# Nanobody variants against a Calditrichota pyrophosphokinase

The target was 2-amino-4-hydroxy-6-hydroxymethyldihydropteridine pyrophosphokinase from Calditrichota: MIYYLSLGSNLGDRRQSLQRALDCLVRLGRLVRLSAVYESEPVGMENQPLFLNMLCILQSDLHPHRFLRKLKAFEVELGRRFASKWGPRIIDIDIVEYDGEVVASSILQIPHKEWERRNFVLIPFKALVPQFVTRTGKPIQLLVEKSPDKSRVNIIFERIY

The starting binder was a nanobody (VHH): QVQLVQSGGGLVQAGGSLRLSCAASVRTFSKYAMGWYRQAPGKQRELVADISSSGETNYADSGKGRFTISRDNAKNTVYLQMNRLKPEDTAVYYCHANDESRKRSGAWGQGTQVTVSS

The site was mostly loop, formed by target residues Leu11 to Arg15, Met45 to Pro49 and Ser84 to Arg89. At the start, the nanobody's framework met the first two stretches, while its CDRs gathered around the third. Numbering is sequential along each chain and follows no antibody scheme.

All structures and binding outcomes here were computed, with no measurements behind them. Each variant was built on the best design so far, called the template.

## 1. N98F

Consider N98F, which was predicted to worsen binding greatly. Asn98 in CDR3 had hydrogen-bonded to the backbone of target Trp86, and with phenylalanine the nanobody could not be placed reliably. The ring cannot make that bond and may have been too bulky. The template kept Asn98.

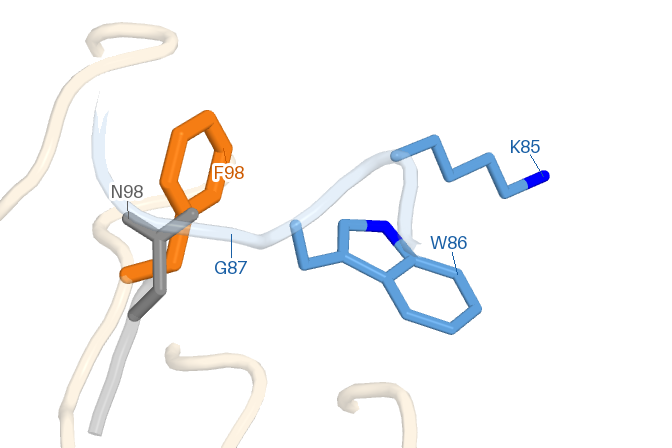
N98F beside target Lys85, Trp86 and Gly87, with the old side chain gray, the new one orange and target residues blue. These views use one predicted model apiece and draw its polar contacts as dashes; the text follows the consensus of the predictions, so the two can differ.

## 2. S52E

When S52E was introduced into the template, predicted binding was weakened. Glu52 in CDR2 lay against target Trp86 as serine had, but binder Asp50 lost its hydrogen bonds to the backbone of target Lys85 and Trp86, and binder Tyr37 lost its bond to target Ser84. The larger side chain may have shifted its neighbours. Ser52 stayed.

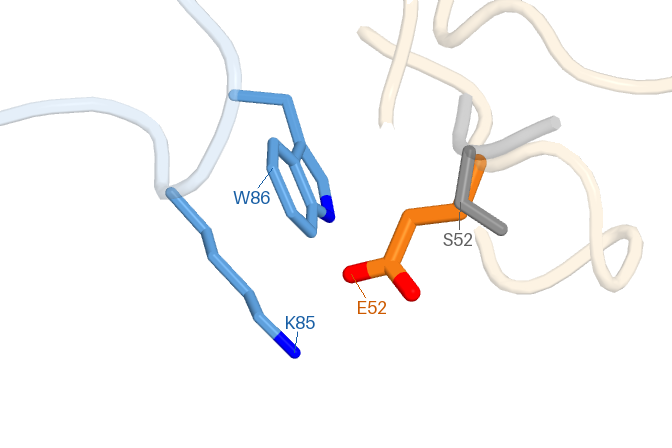
S52E with target Lys85 and Trp86.

## 3. A33G/D50A/N58Y

The computed verdict on A33G/D50A/N58Y was strongly destabilizing for binding. Ala33 in CDR1 and Asp50 and Asn58 in CDR2 had all touched target Trp86, and the latter two had hydrogen-bonded to its loop. No dependable complex emerged. Losing those polar groups was a plausible cause, but no single mutation could be blamed, and none was kept.

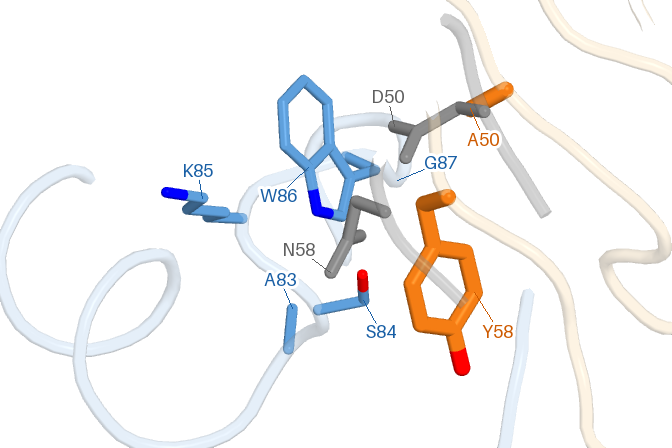
D50A and N58Y with target Ala83 through Gly87.

## 4. A33G

When A33G alone was introduced, predicted binding held steady. Without its methyl group, binder residue 33 only grazed target Trp86, while framework Gln44 gained a hydrogen bond to target Arg14. The methyl seemed dispensable, suggesting that the previous loss involved D50A, N58Y or both. The template was unchanged.

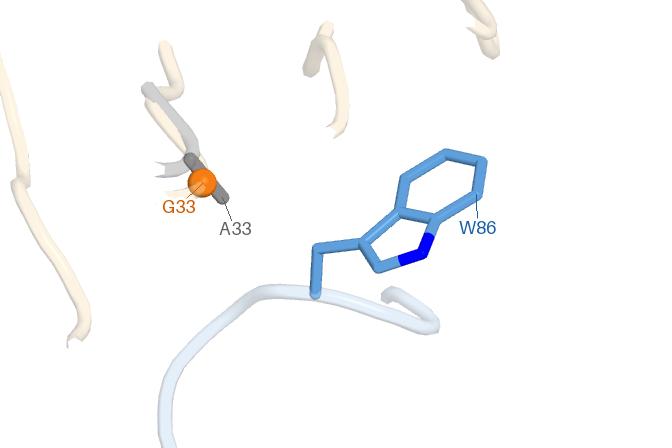
A33G with target Trp86.

## 5. N98S

Against the template, N98S likely tied on modelled binding. Serine preserved the CDR3 hydrogen bond to the backbone of target Trp86, and binder Gln44 again bonded to target Arg14. Taken with N98F, this suggested that a small polar side chain suited the position. Asn98 remained.

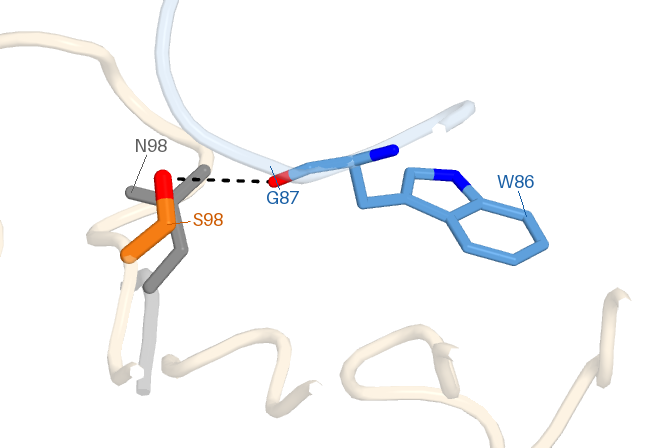
N98S with target Trp86 and Gly87.

## 6. S52M

For S52M, binding was expected to fall sharply. Binder Ser52 had rested against target Trp86, whereas the methionine variant found no convincing binding position. Methionine often pairs well with aromatic rings, so lack of room was a likelier problem than its chemistry. The mutation was dropped.

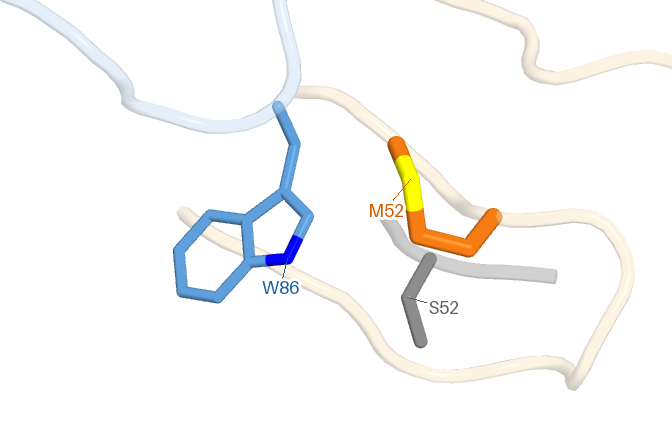
S52M with target Trp86.

## 7. G106A

Consider G106A, which was predicted to improve binding. This CDR3 residue only brushed target Met45 before and after, but framework Trp108 now packed against that methionine. Binder Asp50 lost its bond to the backbone of target Lys85. Alanine restricts the backbone more than glycine and may have helped position binder Trp108. This variant became the template.

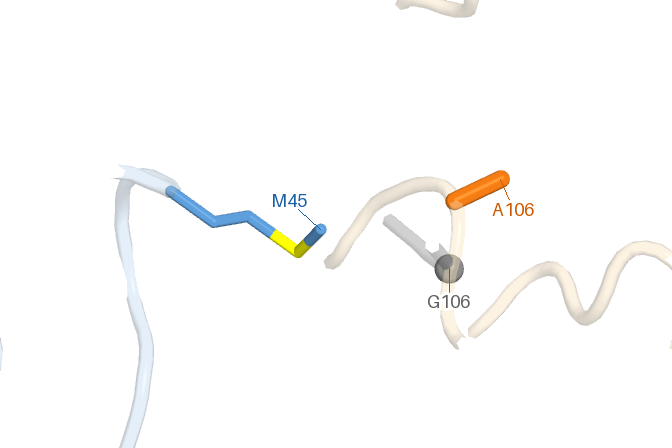
G106A with target Met45.

## 8. S52V

When S52V was introduced, modelled binding was reduced. Valine still touched target Trp86, but binder Asp50 lost both its packing and its hydrogen bond there. New contacts elsewhere, including binder Glu100 against the same tryptophan, apparently did not compensate. Even a modest, branched side chain seemed to crowd CDR2, and Ser52 was retained.

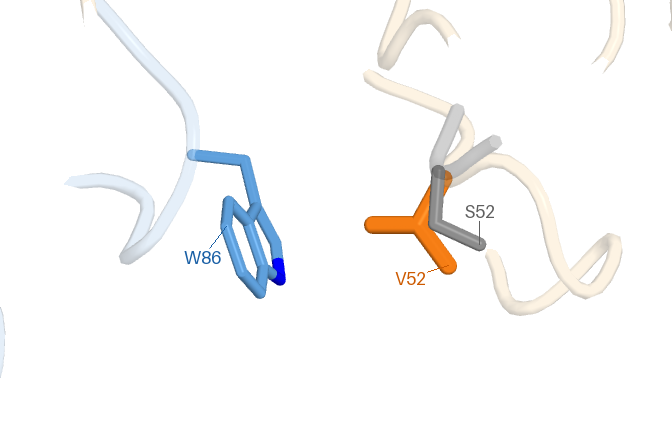
S52V with target Trp86.

## 9. R104Y

The computed verdict on R104Y was stabilizing for binding. Arg104 in CDR3 had no lasting target contact, and tyrosine only skimmed target Pro88. The benefit may have been indirect, as binder Asn98 gained a hydrogen bond to the backbone of target Gly87 and packed against Gly87 and Pro88. Binder Tyr37 lost its bond to target Ser84, yet the variant became the template.

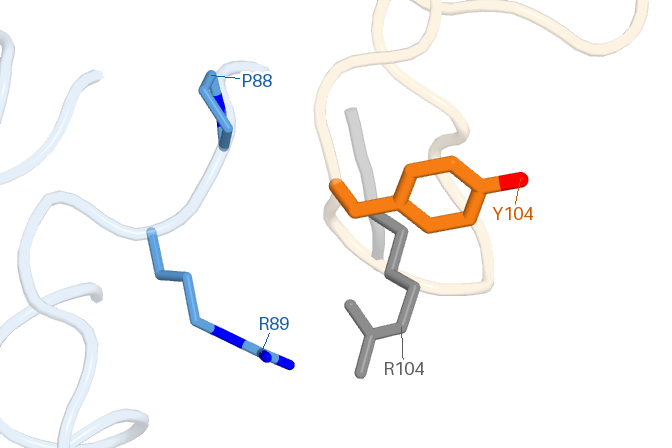
R104Y with target Pro88 and Arg89.

## 10. D50E

When D50E entered the template, predicted binding declined. Glu50 in CDR2 kept aspartate's hydrogen bonds and added contacts with target Ser84 and Lys85. However, binder Glu56 lost its salt bridge to target Lys85, and binder Asn98 let go of target Gly87. The extra methylene may have disturbed the surrounding fit, though the contacts did not settle the cause. Asp50 stayed.

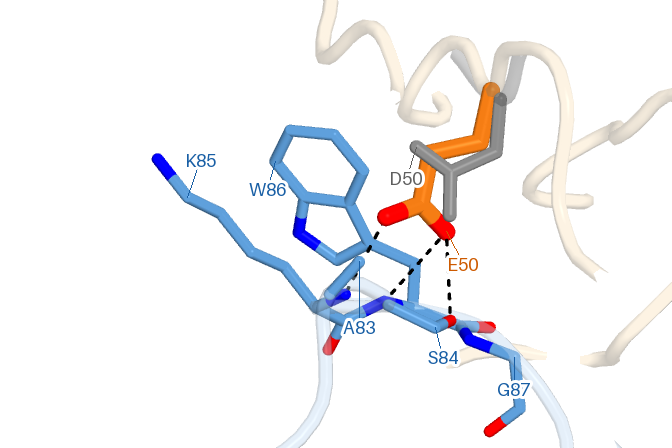
D50E with target Ala83 through Gly87.

## 11. S52K

Against the template, S52K likely lost heavily on modelled binding. Unlike serine, Lys52 made no consistent target contact. Binder Asp50 and Glu56 also stopped packing against target Trp86, and the salt bridge to target Lys85 disappeared. Acidic, hydrophobic and basic replacements had all fared worse here, pointing to size as the shared problem. The mutation was discarded.

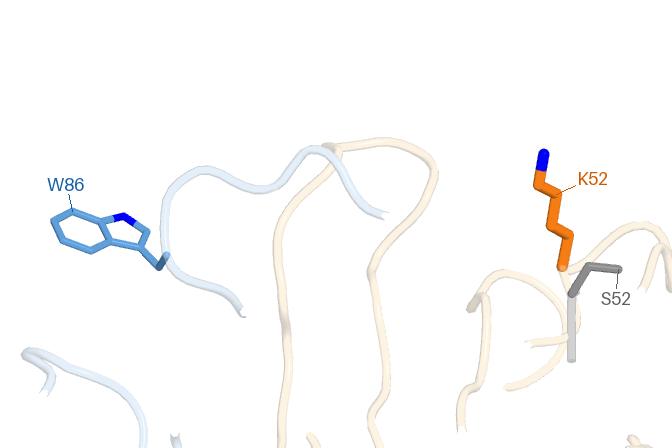
S52K with target Trp86.

## 12. K103R

For K103R, binding was expected to hold. Lys103 in CDR3 had only glancing contact with target Pro88 and Arg89. Arginine packed against that proline, hydrogen-bonded to the backbone of target Ser84, Lys85 and Gly87, and paired backbone to backbone with target Arg89. Why these contacts brought no gain was unclear. The template kept Lys103.

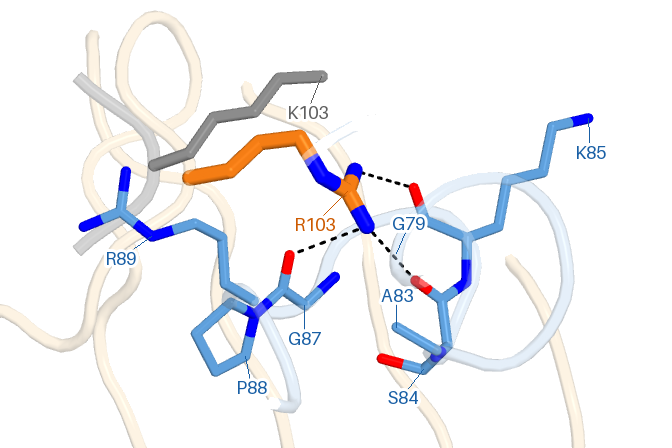
K103R with target residues including Ser84, Lys85, Gly87, Pro88 and Arg89.

## 13. E56Q/D99K/Y104R

Consider E56Q/D99K/Y104R, which was predicted to improve binding. Gln56 in CDR2 stayed against target Trp86 but gave up the salt bridge to target Lys85. In CDR3, residue 99 had no persistent target contact in either form, and the restored Arg104 lay near the like charge of target Arg89. These contacts did not explain the gain, and no mutation could be credited alone. All three were carried forward, undoing R104Y.

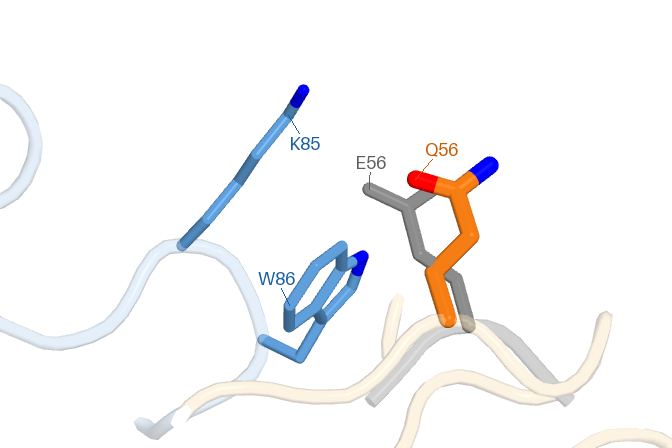
E56Q with target Lys85 and Trp86.

## 14. K103P

When K103P was introduced, predicted binding was severely weakened. In the updated template, binder Lys103 hydrogen-bonded to the backbone of target Ser84, Lys85, Gly87 and Arg89 and lay against Pro88. Proline kept none of this, and binder Asn98 and Ser105 lost packing too. Proline lacks both a side-chain donor and a backbone NH, and it may also have bent CDR3 away. Lys103 was retained.

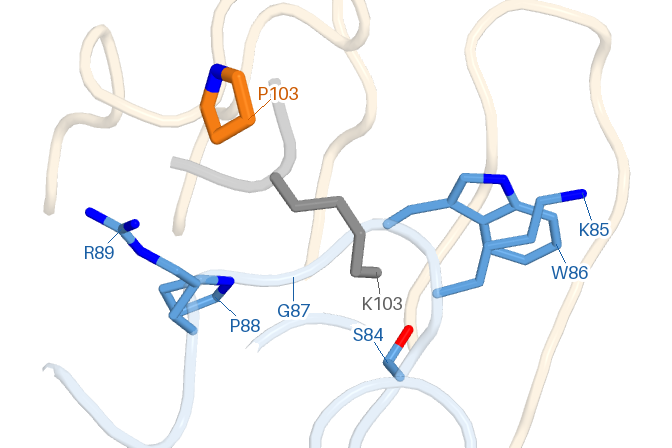
K103P with target Ser84 through Arg89.

## 15. R102Y

The computed verdict on R102Y was neutral for binding. Arginine and tyrosine alike made only marginal contact with target Arg89, suggesting that this CDR3 position lay at the edge of the interface. The template was unchanged.

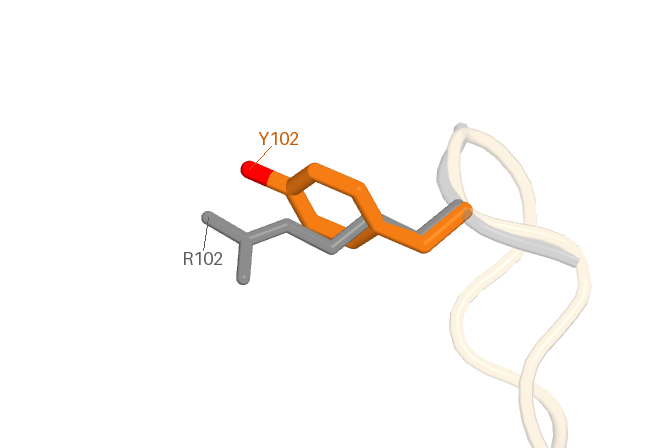
R102Y, with no target residue near enough to be drawn.

## 16. D50M/E100Q/A106V

When D50M/E100Q/A106V was introduced, predicted binding declined steeply. Binder Asp50 had hydrogen-bonded to target Ser84 and, like binder Glu100, touched target Trp86, while binder Ala106 had grazed target Met45. The variant gave no trustworthy complex. Losing the aspartate would fit the earlier results at position 50, but the mutations were not separated. None was kept.

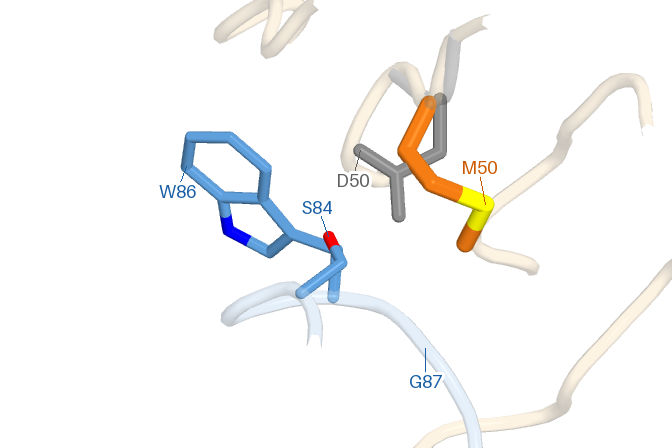
D50M, laid onto the template's pose, with target Ser84, Trp86 and Gly87.

## The final design

The best design was variant 13, which differed from the start by E56Q/D99K/G106A: QVQLVQSGGGLVQAGGSLRLSCAASVRTFSKYAMGWYRQAPGKQRELVADISSSGQTNYADSGKGRFTISRDNAKNTVYLQMNRLKPEDTAVYYCHANKESRKRSAAWGQGTQVTVSS

It was predicted to bind far better than the starting nanobody, and its interface was modelled with confidence.

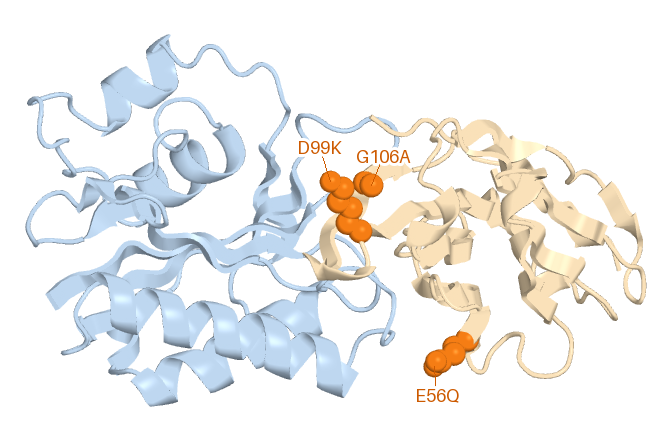
The final complex, with the target pale blue, the binder pale orange and side chains that differ from the start as orange spheres.

## What the target wanted from a binder

The predictions favored a binder that surrounded target Trp86 and hydrogen-bonded to its loop. Binder Ala33, Asp50, Ser52, Gln56 and Glu100 packed around the tryptophan. Position 52 did best with a small serine, and position 50 preferred aspartate to the longer glutamate. Position 98 suited a small polar residue, asparagine or serine, and position 103 a long basic one, lysine or arginine, able to reach the target backbone. Alanine was favored over glycine at 106, while positions 33 and 102 tolerated the single mutations tried.

Framework Tyr37, Gln44, Arg45, Trp108 and Gly109 covered the region around target Leu11 and Asn47, but were never varied.

The predictions argued against larger residues at binder position 52, phenylalanine at 98, proline at 103 and, less certainly, nonpolar residues at 50. They also cautioned against judging a mutation by its own contacts, since added hydrogen bonds did not ensure better predicted binding.